# Antibody Fv substitutions against a clostridial anti-sigma factor antagonist

Target, an anti-sigma factor antagonist from Clostridia: MRLLHKKIGNTLVIRPEGELDMSVAEPFRQGVDQLLEQHPGCDLCLDLEAVSFIDSSGLGVILGRYKKLSATRLKMSICSPRPPVKRILELSGVMRIMPVYDSLEQLAQM

Starting Fv, with VH and VL each numbered sequentially: VH: QVQLVQSGAEVKKPGSSVKVSCKASGYTITYYAIHWVRQAPGQGLEWIGYIWPELDLIEYNQKFKDKATITADESTNTAYMELSSLRSEDTAVYYCARLSIDNSYWGQGTLVTVSS VL: DIQMTQSPSTLSASVGDRVTITCSASSSGGLFHWYQQKPGKAPKLLIYTADNRASGVPARFSGSGSGTEFTLTISSLQPDDFATYYCHQWDISSHTFGQGTKVEVK

Structure prediction before any mutation:
Amino acid sequence: MRLLHKKIGNTLVIRPEGELDMSVAEPFRQGVDQLLEQHPGCDLCLDLEAVSFIDSSGLGVILGRYKKLSATRLKMSICSPRPPVKRILELSGVMRIMPVYDSLEQLAQM
Amino acid sequence: QVQLVQSGAEVKKPGSSVKVSCKASGYTITYYAIHWVRQAPGQGLEWIGYIWPELDLIEYNQKFKDKATITADESTNTAYMELSSLRSEDTAVYYCARLSIDNSYWGQGTLVTVSS
Amino acid sequence: DIQMTQSPSTLSASVGDRVTITCSASSSGGLFHWYQQKPGKAPKLLIYTADNRASGVPARFSGSGSGTEFTLTISSLQPDDFATYYCHQWDISSHTFGQGTKVEVK
Repeated sequence: MRLLHKKIGNTLVIRPEGELDMSVAEPFRQGVDQLLEQHPGCDLCLDLEAVSFIDSSGLGVILGRYKKLSATRLKMSICSPRPPVKRILELSGVMRIMPVYDSLEQLAQM
Repeated sequence: QVQLVQSGAEVKKPGSSVKVSCKASGYTITYYAIHWVRQAPGQGLEWIGYIWPELDLIEYNQKFKDKATITADESTNTAYMELSSLRSEDTAVYYCARLSIDNSYWGQGTLVTVSS
Repeated sequence: DIQMTQSPSTLSASVGDRVTITCSASSSGGLFHWYQQKPGKAPKLLIYTADNRASGVPARFSGSGSGTEFTLTISSLQPDDFATYYCHQWDISSHTFGQGTKVEVK
């Protein structure tokens, strides 16, 4: 799975593409972990603009990275979810755990 | 192909315990919550709880918090549920399930009968 | 604790009837799903996130609703549809099923 990434301030922004489901969960997890190791001390934002759907395996990867970052006092957020994905994040309870921004610009103003 | 295969039916006496297994194939249980759901004869579905191994997270329905203990063994790709202090009201079919948002996978069910 | 109340508890219907089942939640939130269960079988997901059909589910099944009130509709009941139906609230911290609605032959 190819993960586009960039830094905005001290935040590593990672952009997955497609559906975040069982078929991609392990390569997605491994890719995020590798990028985090290459950028120690960075907060994480997952840019979901290119993500069309998320299932419980995708939520598990998101929550697993949240737990990992929280253990080292780093923050995690989500930005740019499309409406169907945002509905899942809101109603599943994920938005109680981490911030969800409408755009990368909103993240950068923090 | 995701499959959940449960251990066989059990007949138990009141006050005893039982441990039901749920072996997964076609995926690795580390990354998914595995749920337990019971159905007493002629009754509806009741959610017992889940284990989500990567998150180190176990959640219980409050009703079952002192009744059920959910565990997982990632090396055998198997989840377990132990029921303690069995009573006749615990007679039910017990399912393990993967309750994804757009799909669900269920074991075949395990009948636990509690009778004197 | 979320309470989920289905109405009706039992419904007698004929093939071809339009069937409507409702589910009321005690509080808003959660993803709402509908399951079908036939005797001796595990439940099967029909509708996820209130209004999306699961893979392989016939078009006669539809869901609607938001907040605390949700509806499952079968537009023209078929012989295969005599079963018990459950609503389900999906949340990362808790799950709740409704008490069920049995759809049986008139």

All structures and binding outcomes described here were predicted by computation, not measured.

## Contacts around target Ser56, Arg65 and Leu91

The first mutant was VH Arg98→Leu + VL Gly30→Asp. Arg98 had grazed target Met22, and Gly30 had formed a backbone hydrogen bond with target Leu91. The pair was predicted to be strongly deleterious. No reliable complex emerged, and neither substitution could be singled out.

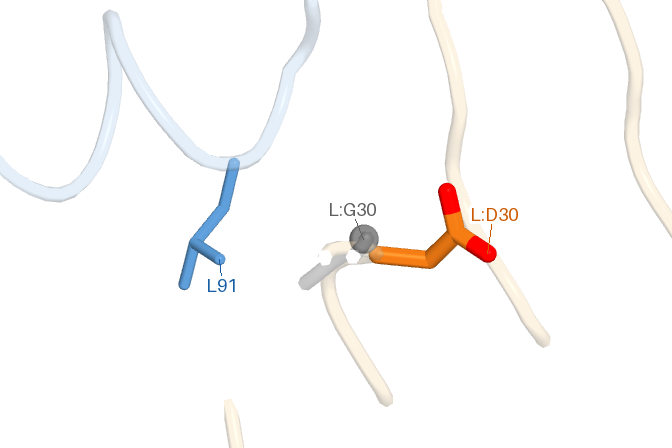
VL Gly30→Asp near target Leu91, with the old side chain gray, the new one orange and target residues blue. In every panel, a dashed line is a polar contact in that particular model; a bond that most other predictions lack is treated as absent in the text.

VH Glu54→Trp + VH Asp102→Trp replaced two acids. Glu54 had formed salt bridges with target Arg29 and Arg65, while Asp102 lay against target Phe53, near Asp55. This mutant underperformed the starting design badly in silico. Its binding mode was unresolved, possibly because tryptophan cannot neutralize the two arginines.

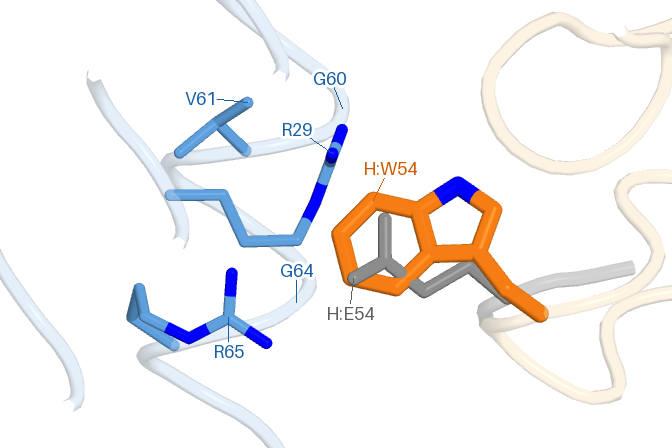
VH Glu54→Trp, laid onto the earlier pose, with target Arg29, Gly60 and Arg65.

VH Ser100→Phe + VL Ser93→Gly altered a hydrogen-bond partner of target Ser56 and a marginal contact with target Arg96, respectively. The predicted effect was severely deleterious. The Fv could not be placed with confidence; a bulky ring may be ill suited to the polar site at Ser56.

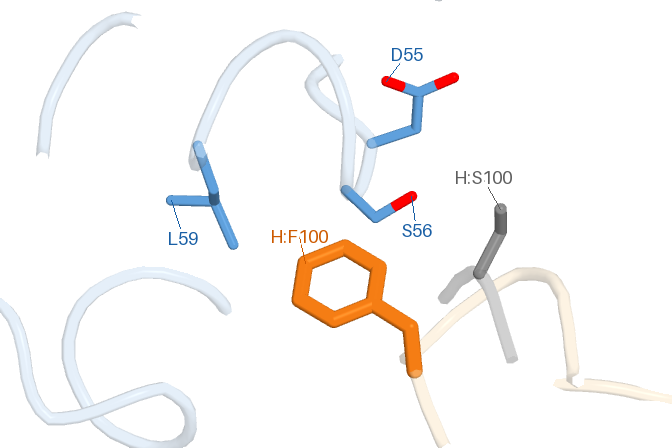
VH Ser100→Phe with target Asp55, Ser56 and Leu59.

In VL Asp51→Met + VL Ile92→Leu, the aspartate had paired with target Arg87. The isoleucine had contacted target Ser92, Gly93 and Ile97, with a backbone hydrogen bond to Ser92. The mutant was predicted to be neutral and was not kept. Met51 only brushed Arg87, while Leu92 retained the backbone bond and reached target Leu63. Either the salt bridge mattered little or its loss was offset.

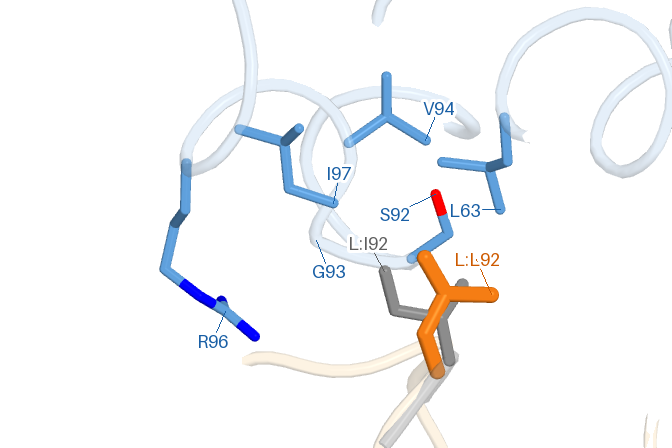
VL Ile92→Leu with target Leu63, Ser92, Gly93 and Ile97.

VH Glu54→Trp + VH Leu55→Tyr changed the partner of target Arg29 and Arg65 along with its neighbor, which rested on target Leu63 and made a backbone hydrogen bond to Lys67. In silico, it underperformed the starting design by a wide margin. No dependable complex was obtained, again consistent with a need for the acid at position 54, although two large rings might also crowd the target helix.

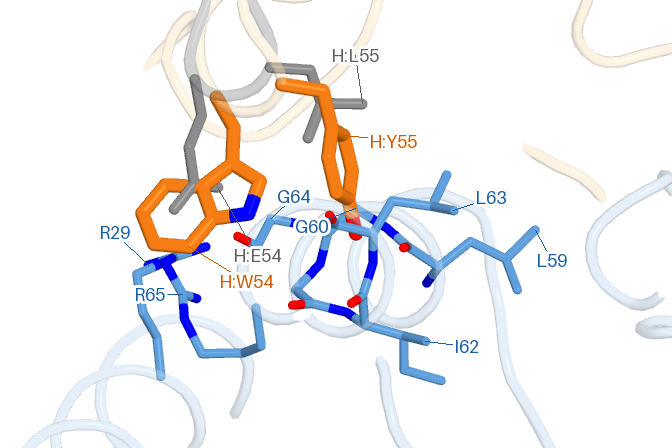
VH Glu54→Trp + VH Leu55→Tyr, laid onto the earlier pose, with target Arg29, Leu63 and Arg65.

VH Ser100→Asn + VL Leu31→Phe changed the serine bonded to target Ser56 and a leucine nestled against target Ile88, Leu91 and Ser92. The predicted result was neutral, so the starting design remained. Asn100 touched Ser56 without the hydrogen bond, and VL bonds to target Arg87 and Leu91 disappeared. Phe31 kept all three of the leucine's partners, suggesting room for another nonpolar side chain.

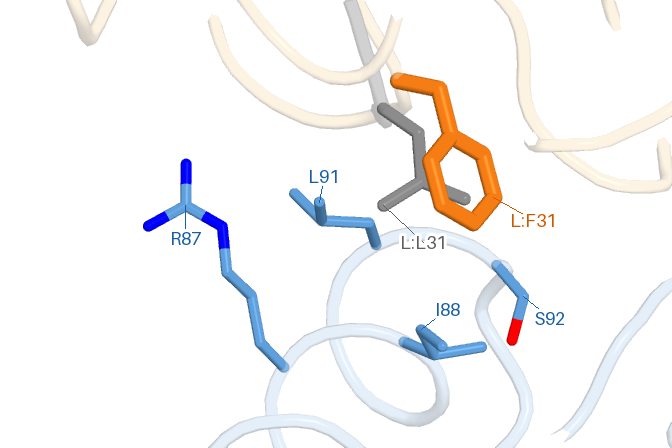
VL Leu31→Phe with target Ile88, Leu91 and Ser92.

VL Gly30→Asp + VL Asp91→Phe involved the backbone partner of target Leu91 and the salt-bridge partner of target Arg96. It was predicted to be highly deleterious. The complex was again poorly defined, which could reflect the lost charge pair or an aspartate placed beside nonpolar Leu91.

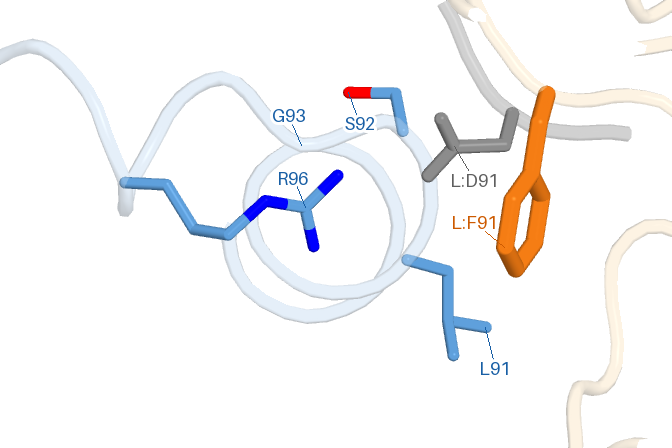
VL Asp91→Phe with target Leu91, Ser92 and Arg96.

## CDR-H3, CDR-L3 and neighboring loops

VH Ser100→Asp was tested alone, at the position hydrogen-bonded to target Ser56. It outperformed the starting design in silico and became the best design so far. Asp100 bonded to both the side chain and the backbone of Ser56. That residue begins a helix, where exposed backbone NH groups suit a carboxylate, and this probably outweighed repulsion from nearby target Asp55.

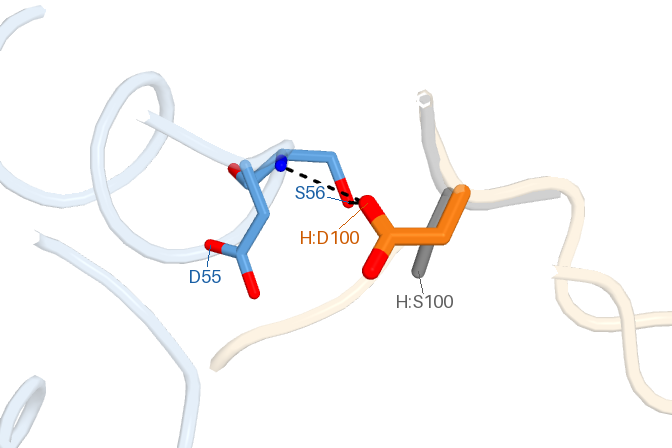
VH Ser100→Asp with target Asp55 and Ser56.

The next mutant added VH Leu55→His + VL Gly29→Ser + VL Ile92→Leu. Leu55 had contacted target Gly60, Leu63 and Lys67; Gly29 had skimmed target Leu91; and Ile92 had met target Leu63, Ser92 and Gly93. It markedly underperformed the best design so far in silico. His55 hydrogen-bonded to the Gly60 backbone, Ser29 bonded to target Arg96, and Leu92 reached target Val94. However, position 55 left Leu63 and VL Leu31 left target Ile88, so the new polar bonds may not have repaid the lost nonpolar contacts.

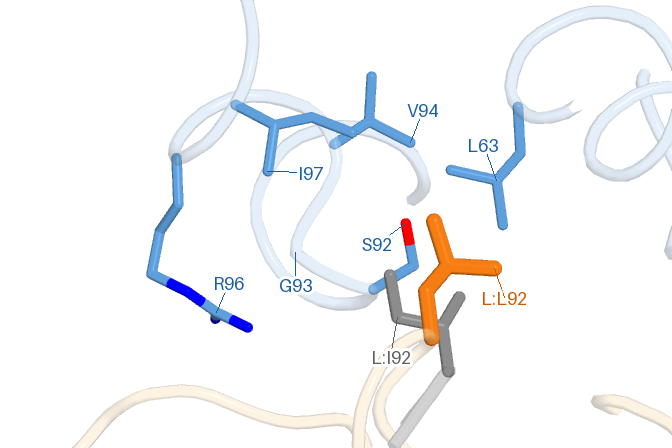
VL Ile92→Leu with target Leu63, Ser92 and Val94.

VL Ser93→Thr modified a residue in faint contact with target Arg96. It was predicted to be neutral and was not retained. Threonine made the same marginal contact, so its extra methyl group apparently found no partner.

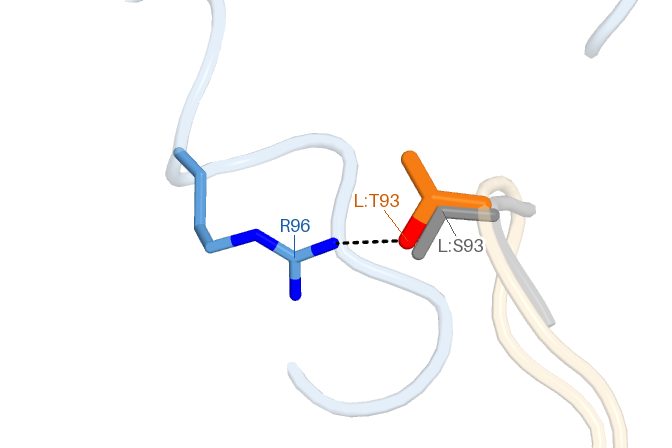
VL Ser93→Thr with target Arg96.

VH Asp102→Arg + VL Ile92→Leu changed the acid beside target Phe53 and the isoleucine against target Leu63, Ser92 and Gly93. The combination was predicted to be beneficial, and both substitutions were carried forward. Arg102 kept Phe53 and formed salt bridges with target Glu19 and Asp21, while Leu92 held Leu63 and Ser92. VH Arg98 also gained a hydrogen bond to target Ser57. Matching the acidic patch is the likeliest explanation, although Arg102 was not tested alone.

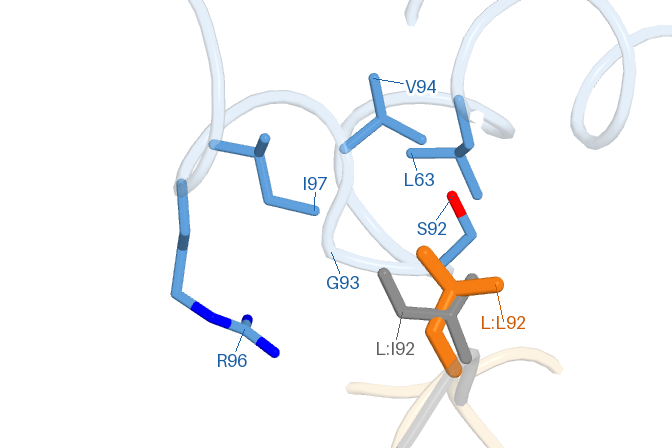
VL Ile92→Leu with target Leu63, Ser92 and Gly93.

VL Ser94→Gly affected a residue with no persistent target contact. In silico, it matched the best design so far and was set aside. Glycine likewise made no steady contact, suggesting that this side chain contributes little.

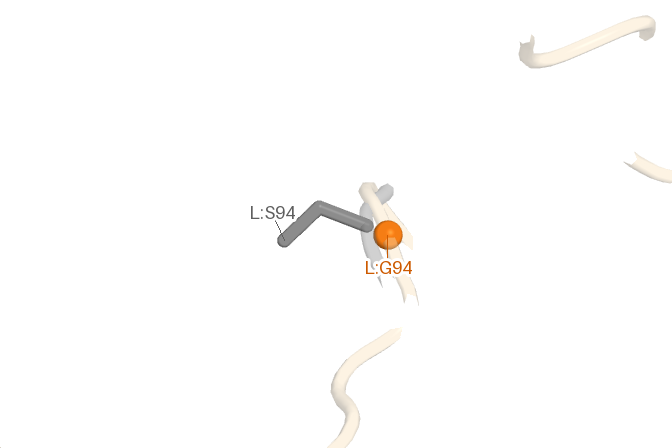
VL Ser94→Gly, with no target residue close enough to be drawn.

## The first and second CDRs and their surroundings

In VH Tyr32→Arg + VL Gly30→Ile, the tyrosine had lain against target Ala25 and Ser57, and the glycine had lightly touched target Leu91. The mutant was predicted to be deleterious. Arg32 contacted target Ser56 instead, Ile30 added nothing, and VL contacts with target Arg87 and Ile88 were lost. A positive charge may suit the start of the Ser56 helix poorly, but its effect was not isolated.

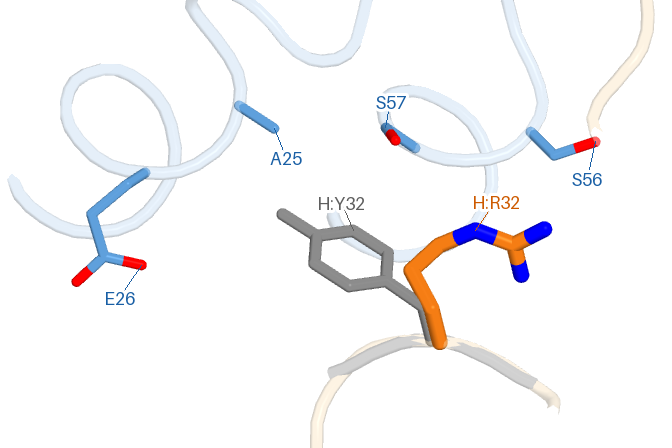
VH Tyr32→Arg with target Ala25, Ser56 and Ser57.

VH Leu55→Asp replaced the side chain resting on target Leu63. It underperformed the best design so far in silico. Asp55 gained a salt bridge with target Arg65 and a backbone bond to target Lys67, but it left Leu63, and VH Asp56 lost its own salt bridge to Lys67. The position therefore appeared better served by nonpolar contact than by another charge.

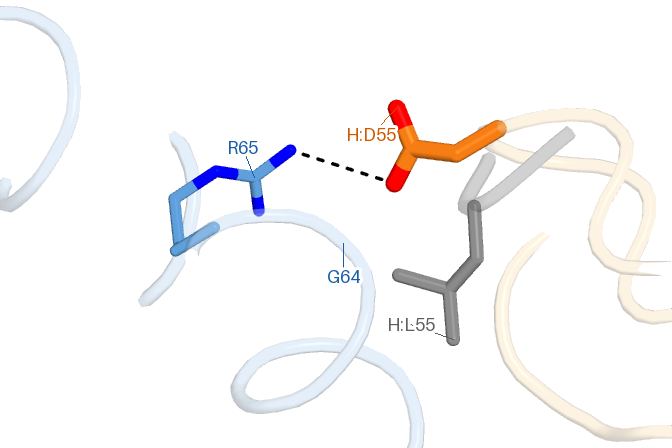
VH Leu55→Asp with target Gly64 and Arg65, the old binder laid onto the new pose.

VH Tyr31→Arg + VH Tyr32→Asp + VH Leu57→Met came next. Tyr31 had leaned on target Arg29, Tyr32 on target Ala25 and Ser57, and Leu57 had no stable partner. This mutant outperformed the best design so far in silico and replaced it. Arg31 formed a salt bridge with target Glu26 despite its proximity to Arg29, and Asp32 hydrogen-bonded to target Ser56. VH Glu54 regained its bridge to Arg29 and VH Asp100 its bonds to Ser56, while Met57 stayed out of contact. The richer polar network plausibly explained the gain, though no single substitution could be credited.

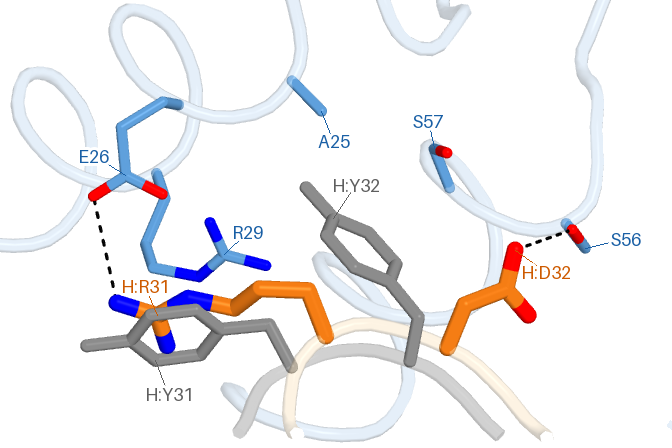
VH Tyr31→Arg + VH Tyr32→Asp with target Glu26, Arg29 and Ser56.

VH Leu55→Gly + VL Ala50→Arg + VL Asp91→Val changed residues that, respectively, covered target Leu63, grazed target Arg87, and contacted target Ser92 and Arg96. The predicted outcome was strongly deleterious. The Fv shifted, Gly55 lost Leu63, Arg50 sat near the like-charged Arg87, and Val91 could not pair with Arg96. VH Arg31 also parted from target Glu26. Any of these changes could have contributed.

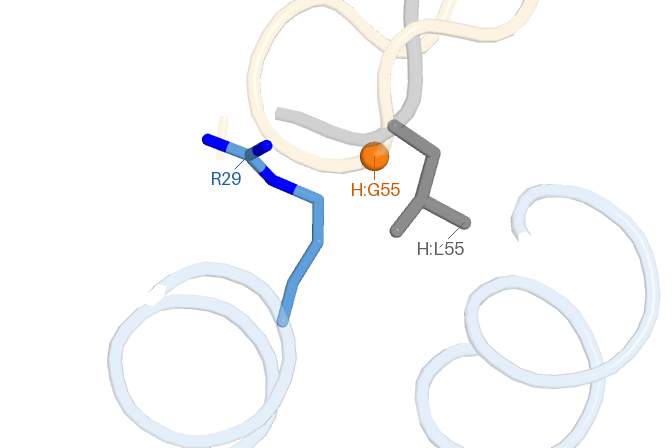
VH Leu55→Gly with target Arg29, the old binder laid onto the new pose.

VH Arg102→Leu + VL Leu31→Tyr + VL Thr49→Ile altered, in turn, the partner of target Glu19, Asp21 and Phe53, the leucine against target Ile88, Leu91 and Ser92, and a residue whose backbone bonded to target Arg87. It greatly underperformed the best design so far in silico. No binding mode was well supported. Loss of the Arg102 salt bridges was one plausible cause, and a hydroxyl on the nonpolar patch another.

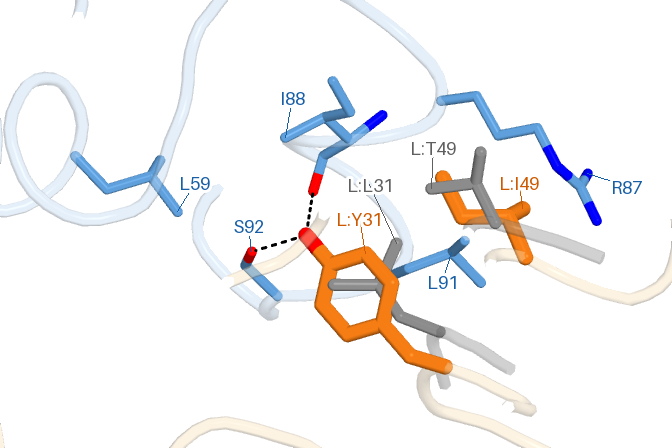
VL Leu31→Tyr + VL Thr49→Ile with target Arg87, Ile88, Leu91 and Ser92.

## The complete interface

The best design overall carried VH Tyr31→Arg + VH Tyr32→Asp + VH Leu57→Met + VH Ser100→Asp + VH Asp102→Arg + VL Ile92→Leu. It far outperformed the starting design in silico, with a confidently predicted interface.

Final sequence: VH: QVQLVQSGAEVKKPGSSVKVSCKASGYTITRDAIHWVRQAPGQGLEWIGYIWPELDMIEYNQKFKDKATITADESTNTAYMELSSLRSEDTAVYYCARLDIRNSYWGQGTLVTVSS VL: DIQMTQSPSTLSASVGDRVTITCSASSSGGLFHWYQQKPGKAPKLLIYTADNRASGVPARFSGSGSGTEFTLTISSLQPDDFATYYCHQWDLSSHTFGQGTKVEVK

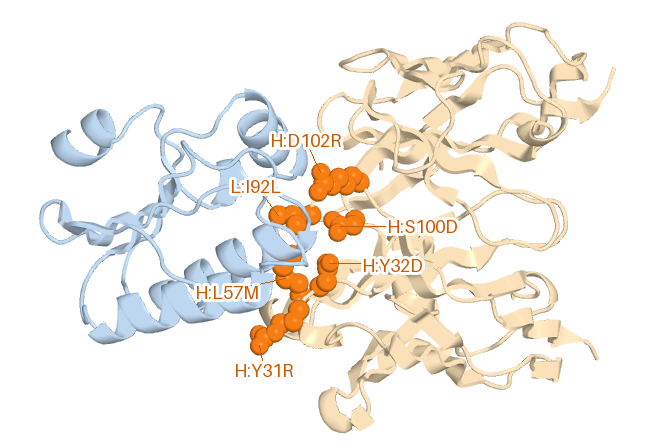
The final complex, with the target pale blue, the binder pale orange and side chains that differ from the start as orange spheres.

The predictions favored small hydrogen-bond acceptors around target Ser56: aspartate at VH 100, the only gain traced to a single substitution, and probably at VH 32. They also favored matched charges, with arginine at VH 102 for target Glu19 and Asp21 and at VH 31 for target Glu26. The best design kept acids at VH 54 for target Arg29 and Arg65, VH 56 for target Lys67, and VL 91 for target Arg96.

Nonpolar side chains suited the remaining core: VH Leu55 and VL Leu92 against target Leu63, VH Ile101 against target Phe53 and Ile88, and leucine or possibly phenylalanine at VL 31 against target Ile88 and Leu91. The VL 93 and 94 substitutions tested alone made no predicted difference.

The predictions disfavored trading VH Leu55 for an acid, and every other mutant that replaced it also underperformed. On the weaker evidence of combined substitutions, they argued against large aromatics at VH 54 or 100, side chains at VL Gly30, and removal of the charge at VH 102 or VL 91.